User: The target is a single-stranded DNA-binding protein from Bacillota: MEITKVYVDQNTVLGNEVFVSGMEEIRANDYNPVSYRVFEISSRKEPSAFLIVEGFKMSDVPEGRQKIVFPRGIAIERHNFRFGGKRKRENVFVAEEMRIIKTK
The starting nanobody, numbered sequentially, is: QVQLQESGGGLVQAGGSLRLSCKASGITLSGAFVTWYRQAPGKERELVALITISGDTYTVDSVKGRFTISRDNVQNTVYLEMNNLKPEDTAVYYCNAFVLSIRRDYWGQGTQVTVSS

Folding the sequences together gives this model.
């Protein structure tokens, strides 16, 4: 049996307060039929990380400090993706759903 | 078959308290992320509180210090204790359970909370 993705508790790996420094939307095409967003993030537990969110219907996420929850959990997975015009292959956080908790 | 049943809603005066329950059958809530959402008329559904599989809790700032989410694994029930209720808390409250092992959502039918001024 091969396990390629393990969902974990958000507090264990990331916490609920995240600084968003960048976001790119990757649109579906003939080779990759699923659109997704890639966020460049940091938190107290993860000084530099990427977060991929799939299958979402969310509006823009502002840059800066955001209070974020993942009602369906998050996973760690090694991904090929694009960000800042560069191809990357790294361990990233992956989520099926992300919610910004509005403070004001 | 899987069912989530919310209860404990009703009409309460401002400053009052209610405890909502989300009782599950057919699944075990100790293996689920359980989220309370609410939806007021003419507004989008919003997350209110979340309890994770490990038991960590999150609440939105508008209810922080007033609402507490908890889980009773013996009763297979998640609670939302609501104190110091305000008219703006008036909404239908929904329970969602995301069962991680099968990656499926289950929703209750909702319970109405009405806070009079």
């Amino acid at each position: 049996m091969e396990i390629t993705k393990v969902y974990v508790d958000q507090n264990t790996v990331l916490g609920n307060e995240v600084f968003v420094s960048g976001m790119e939307e990757i649109r579906a095409n003939d080779y990759n039929p699923v659109s997704y967003r890639v966020f460049e993030i940091s938190s107290r537990k993860e000084p530099s990380a990427f977060l991929i969110v799939e299958g979402f219907k969310m509006s823009d996420v502002p840059e800066g400090r955001q209070k974020i929850v993942f009602p369906r959990g998050i996973a760690i997975e090694r991904h090929n993706f694009r960000f800042g015009g560069k191809r990357k292959r790294e361990n990233v956080f992956v989520a099926e759903e992300m919610r910004i908790i509005k403070t004001k | 078959q899987v069912q989530l049943q919310e209860s404990g809603g009703g009409l309460v005066q401002a400053g009052g308290s209610l405890r909502l329950s989300c009782k599950a059958s057919g699944i075990t809530l100790s293996g689920a992320f359980v989220t309370w959402y609410r939806q007021a008329p003419g507004k989008e559904r919003e997350l209110v509180a979340l309890i994770t599989i490990s038991g960590d809790t999150y609440t939105v700032d508008s209810v922080k210090g007033r609402f507490t989410i908890s889980r009773d694994n013996v009763q297979n029930t998640v609670y939302l204790e609501m104190n110091n209720l305000k008219p703006e808390d008036t909404a239908v409250y929904y329970c969602n359970a995301f069962v991680l092992s099968i990656r499926r959502d289950y929703w209750g039918q909702g319970t109405q909370v009405t806070v009079s001024s």

Model: All structures and binding outcomes here are computer predictions, not measurements.

User: With the starting nanobody as the template, what do F33→W, S54→K and R103→A do?

Model: This mutant ranks worse. In the template, F33 in CDR1 rests on target P71 and G73, S54 in CDR2 hydrogen-bonds to target D9, and R103 in CDR3 lies against target Y7. The mutant has no reliable pose, so its contacts cannot be read.

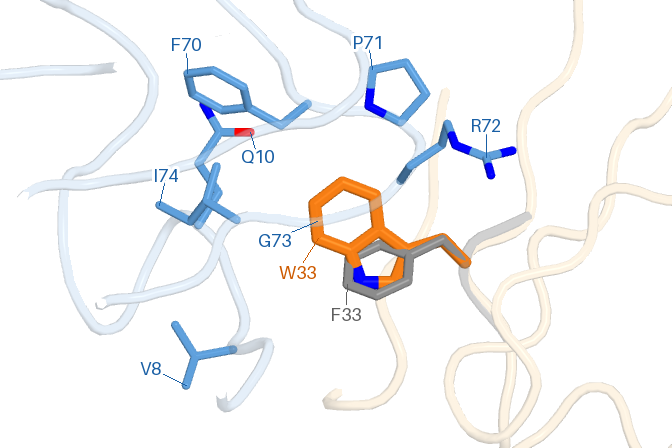
F33→W overlaid on the template's pose near target P71 and G73, with the old side chain gray, the new one orange and target residues blue. Here and below, any dashes link polar atoms that lie close in one sampled model; the text counts only contacts that most of the models share.

User: What about T35→F, D56→A and R103→E?

Model: Computed binding goes down, and the placement is uncertain. T35 in CDR1 only grazes target P71, while D56 in CDR2 touches target N11 and sits near the like-charged D9. Any relief from removing that charge may be outweighed by the bulky phenylalanine or the charge reversal at 103.

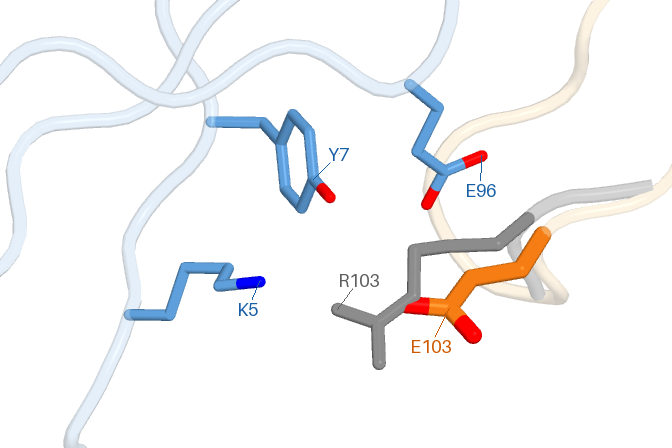
R103→E overlaid on the template's pose, beside target K5, Y7 and E96.

User: And T52→Y with I53→K, both in CDR2?

Model: The pair is predicted to bind more weakly. T52 just brushes target D9, and I53 has no lasting contact. The replacements add a large ring and a positive charge, but no dependable pose shows where they go.

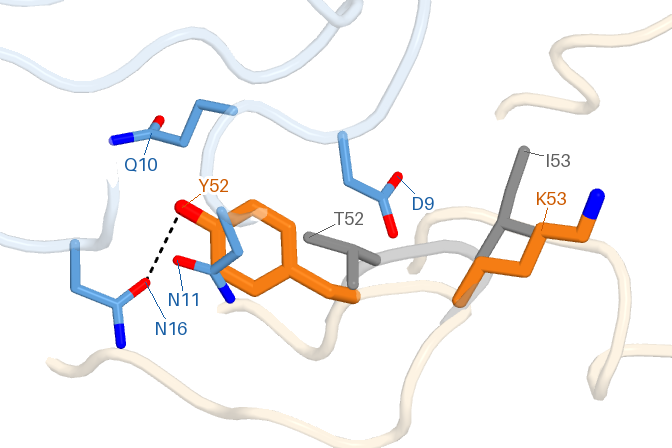
T52→Y and I53→K with target D9, Q10, N11 and N16.

User: How do Y58→H, L100→F and R103→K fare?

Model: They rank worse, with no settled pose. Y58 in CDR2 lies against target N16 and V69, while L100 and R103 in CDR3 both meet target Y7. Each replacement is fairly conservative, and none can be singled out.

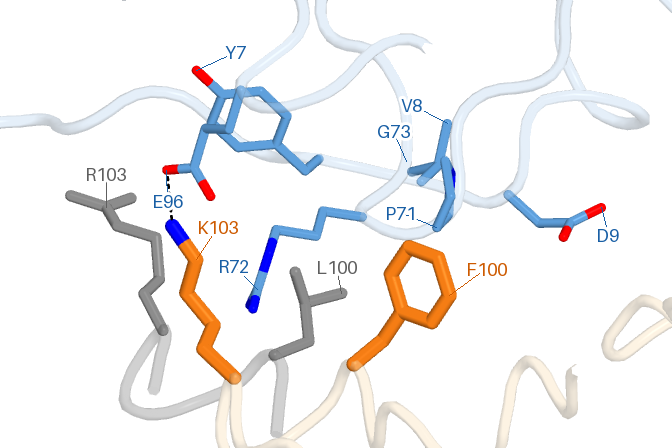
L100→F and R103→K near target Y7, R72 and E96.

User: What does I53→K do alone?

Model: Predicted binding weakens, and the docking becomes uncertain. Since I53 has no stable contact with the target, the contacts do not explain this.

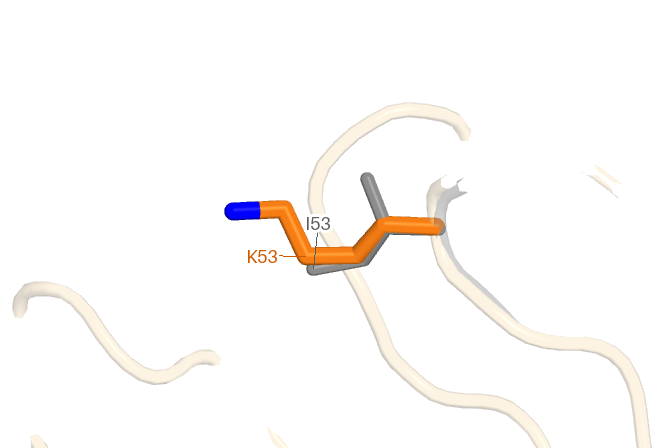
I53→K overlaid on the template's pose, with no target residue close enough to draw.

User: What about I53→L, G55→D and L100→F?

Model: This mutant ranks below the template and cannot be placed reliably. Of the original residues, only L100 holds a contact, with target Y7. Replacing G55 might restrict the CDR2 backbone, but that effect is not isolated.

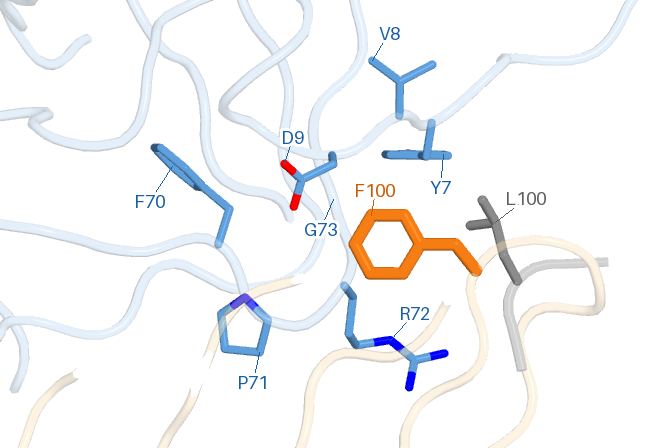
L100→F among target Y7, V8, D9 and G73.

User: And L100→F by itself?

Model: Computed binding drops. The leucine lies against target Y7, whereas phenylalanine yields no trustworthy pose. A hydrophobic ring is apparently not enough here, and this replacement may contribute to the earlier losses that include it.

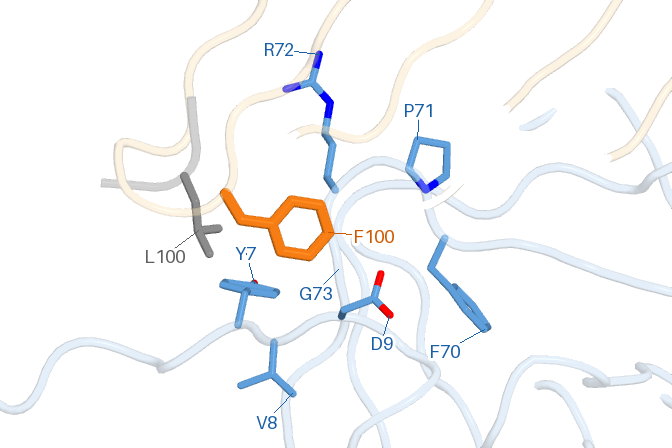
L100→F near target Y7, V8, P71 and G73.

User: What happens with T52→F alone?

Model: It is predicted to bind more weakly, with an unresolved placement. Threonine's light touch on target D9 gives way to a larger, nonpolar group, which may fit poorly in this template.

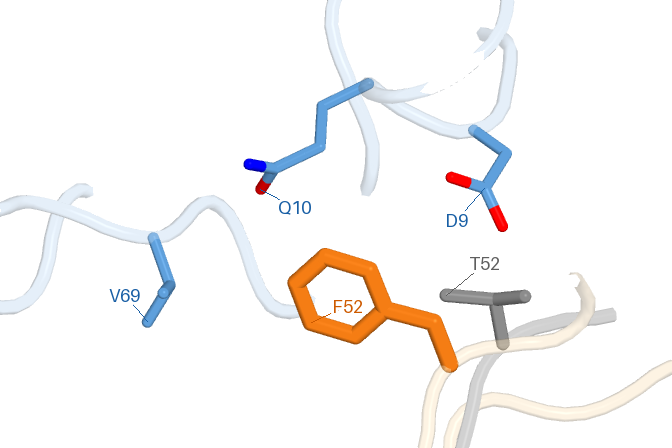
T52→F beside target D9, Q10 and V69.

User: How about F33→D with L50→M?

Model: The ranking worsens, and no clear pose emerges. F33 covers target P71 and G73, while L50 in CDR2 skims target V69 and P71. A charge could be costly on this largely nonpolar patch, though methionine may also matter.

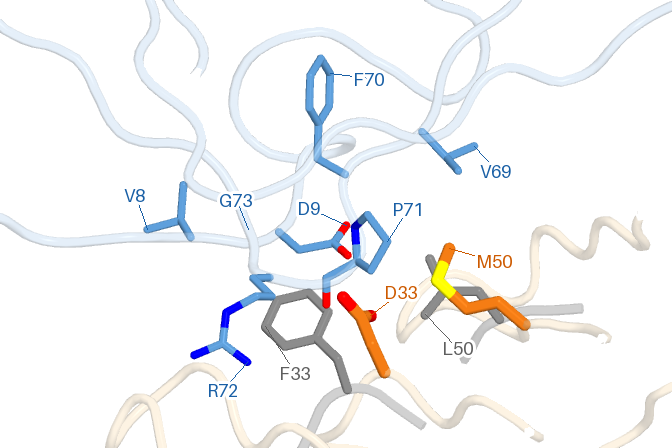
F33→D and L50→M near target V69, P71 and G73.

User: What do Y58→R and R103→Q give?

Model: Weaker predicted binding, without a reliable pose. They remove the ring that meets target N16 and V69 and the arginine beside target Y7. Either loss could be responsible.

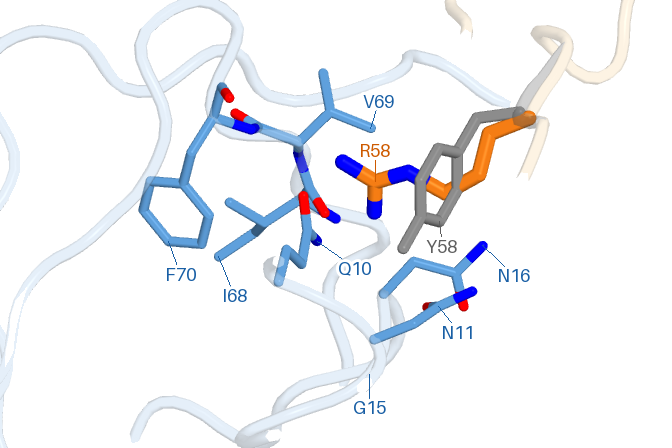
Y58→R overlaid on the template's pose, near target N16 and V69.

User: And T35→M, D56→N and F98→L?

Model: These rank worse, leaving the placement in doubt. T35 grows beside target P71, D56 loses its charge near target D9, and CDR3 gives up the F98 ring against target R72. Aromatic rings suit arginine's flat charged group, so that loss may count.

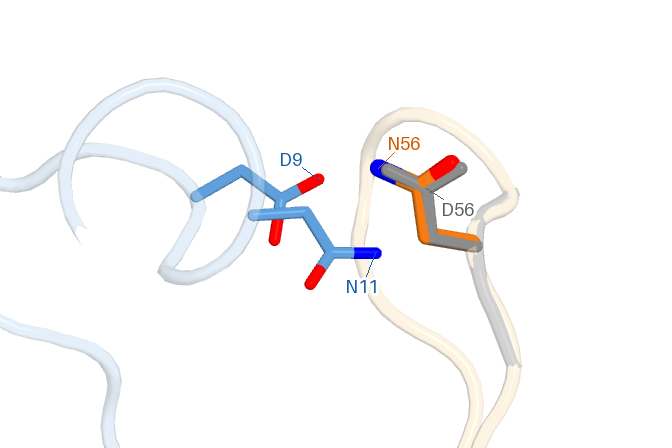
D56→N overlaid on the template's pose, beside target D9 and N11.

User: What about S54→F, Y58→F and L100→F?

Model: Computed binding falls, and the pose is unreliable. The mutant loses the S54 hydroxyl, a hydrogen-bond partner for target D9, and the Y58 hydroxyl near target N16. It also carries L100→F, which ranks worse alone, so the others are hard to judge.

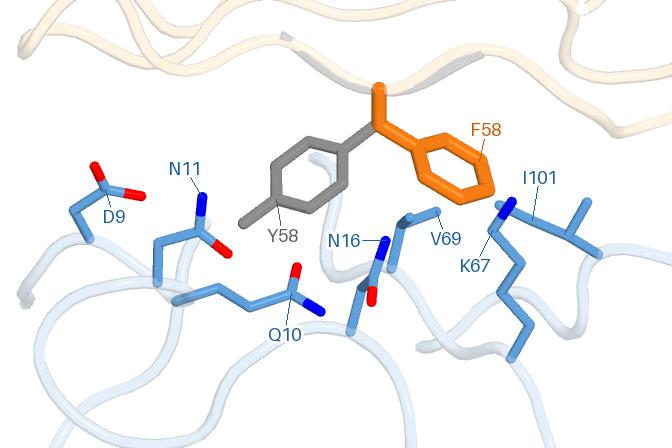
Y58→F overlaid on the template's pose, near target Q10, N16 and V69.

User: How do F33→I and Y58→L compare?

Model: The ranking is about the same, so the template stays. I33 keeps target P71 but loses G73, and L58 keeps target V69 while trading N16 for K67. Hydrogen bonds appear from the binder's I53 backbone to target D9 and from D56 to target N11. These may offset the smaller side chains.

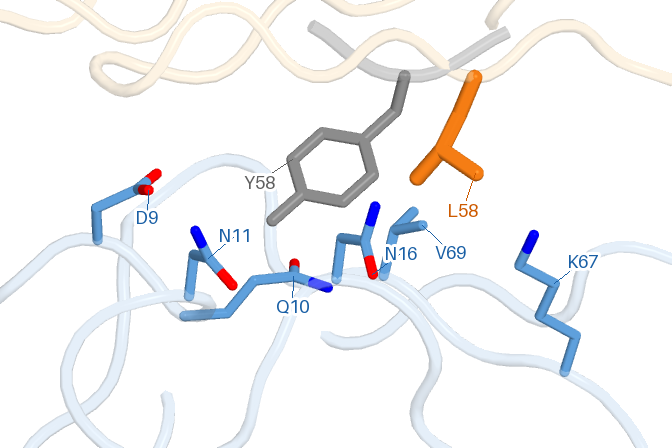
Y58→L near target N16, K67 and V69.

User: What if F33→N is combined with T52→Y and I53→K?

Model: This mutant is predicted to bind more tightly and becomes the template. The pose shifts, and N33 hydrogen-bonds to the target's P71 backbone. Y52 now lies against target D9 and Q10, hydrogen-bonding to Q10 and the F70 backbone. K53 makes no lasting contact, binder L100 leaves target Y7, and framework D61 loses its packing against target T103.

The same CDR2 pair ranks worse with F33 present, so F33→N makes the difference in this combination. Perhaps the smaller, polar residue lets the tyrosine settle in.

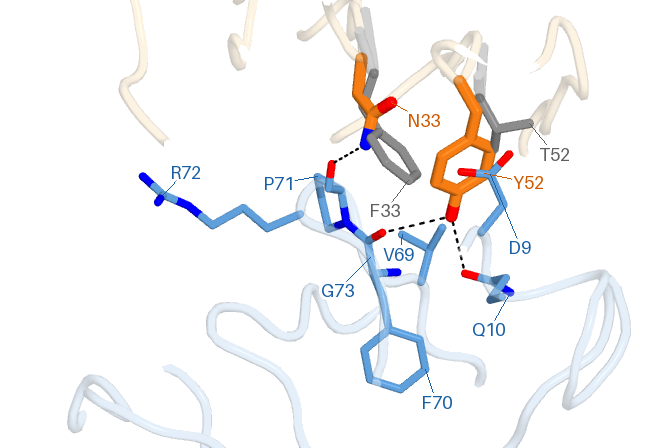
F33→N and T52→Y with target D9, Q10, F70 and P71.

User: On that template, what do V99→I and L100→Y in CDR3 do?

Model: Computed binding goes up, and both are carried forward. Neither original residue holds a contact in this template, and I99 still has none. Y100, however, nestles against target Y7, V8 and G73 and hydrogen-bonds to the V8 and D9 backbone. Framework Y37 gains a hydrogen bond to target E97, and L50 and Y52 gain packing against target V69 and F70, respectively. Binder D61 loses its salt bridge to target K67, and R103 its bond to the target's R72 backbone.

Tyrosine is the likelier contributor, though it is not tested alone. It offers a hydroxyl that phenylalanine lacks, but L100→F belongs to a different template.

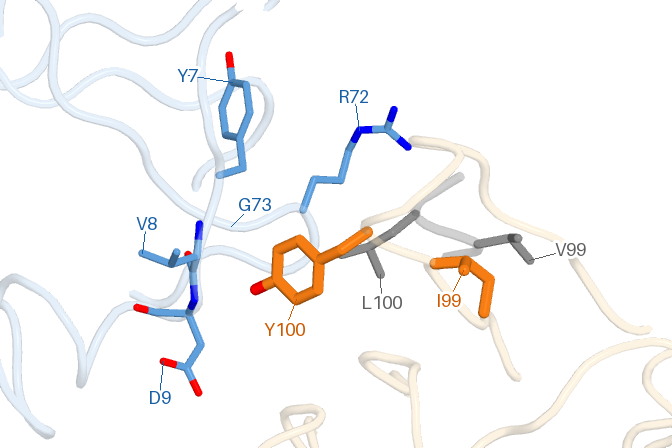
V99→I and L100→Y near target Y7, V8, D9 and G73.

User: What about T57→P with Y100→L?

Model: That ranks far worse. L100 touches only target V8, without tyrosine's hydrogen bonds. Binder Y37, L47 and L50 lose their contacts with target E97, R99 and V69, respectively. The D61 and R103 bonds return and N33 bonds to target D9, apparently without compensating. This supports a role for Y100, although proline could distort CDR2 even though position 57 makes no stable contact.

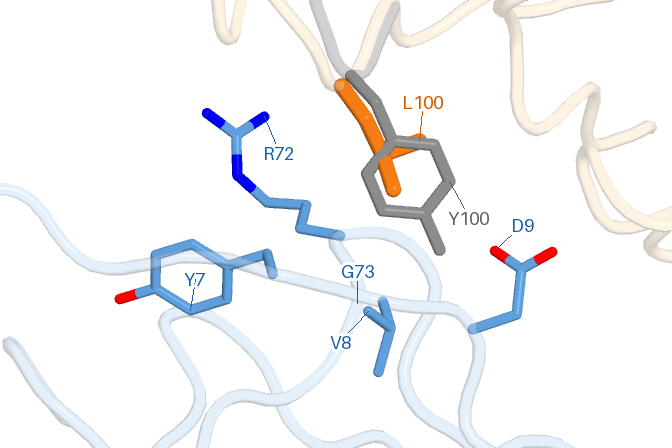
Y100→L beside target Y7, V8, D9 and G73.

User: And S54→A alone?

Model: It ranks better and joins the template. Serine hydrogen-bonds to target D9, and alanine does so through its backbone, so the hydroxyl seems dispensable. A small side chain may let the loop sit close, but the contacts do not clearly explain the gain.

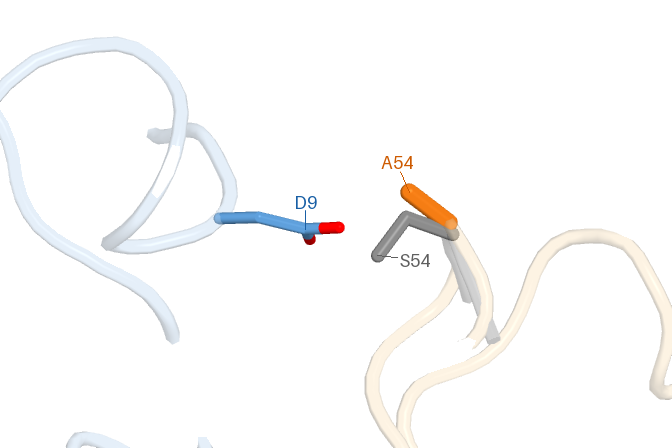
S54→A next to target D9.

User: What does Y52→L do?

Model: The mutant is predicted to bind much more weakly. Leucine still touches target D9 and Q10, but loses the packing against F70 and the hydrogen bonds to Q10 and the F70 backbone. Binder Y58 also leaves target I101, and Y100 loses its bond to the target's V8 backbone. D56 moves from target D9 toward N16, evidently without making up for this. Tyrosine's reach and hydroxyl both seem to matter in this pose.

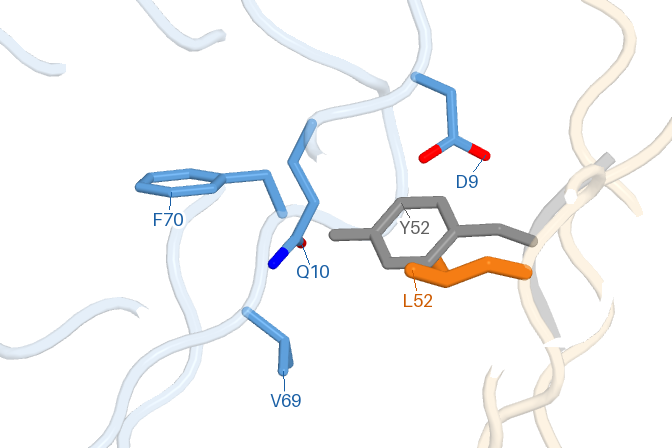
Y52→L with target D9, Q10, V69 and F70.

User: Which design is best overall?

Model: The template carrying F33→N, T52→Y, I53→K, S54→A, V99→I and L100→Y ranks far better than the start and has a confidently predicted interface.

Its sequence is: QVQLQESGGGLVQAGGSLRLSCKASGITLSGANVTWYRQAPGKERELVALIYKAGDTYTVDSVKGRFTISRDNVQNTVYLEMNNLKPEDTAVYYCNAFIYSIRRDYWGQGTQVTVSS

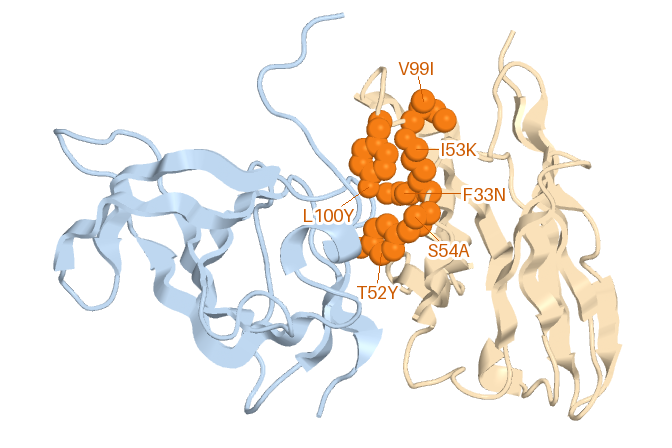
The final complex, with the target pale blue, the binder pale orange and the changed side chains as orange spheres.

User: What does this target want from a binder?

Model: The predictions favor side chains that both pack and hydrogen-bond along target Y7 to Q10 and F70 to G73, often to the backbone. That means tyrosine at binder 52, supported by asparagine at 33, and tyrosine at 100. At 54, small alanine suits the approach to target D9.

Around this core, binder Y58 spans target N16, K67, V69 and I101, and hydrophobic L47, L50 and V60 meet target R99, V69 and I101, respectively. Binder Y37 hydrogen-bonds to target E97, F98 rests against target R72, and R103 and D105 form salt bridges with target E96 and R72. None of these supporting residues is tested alone.

The predictions argue against leucine at 52 in the final pose, against Y100→L together with T57→P, and against lone replacements with phenylalanine at 52 or 100, or lysine at 53, in the starting design. Neighbors are best judged together, since the same CDR2 pair ranks worse with F33 and better with N33.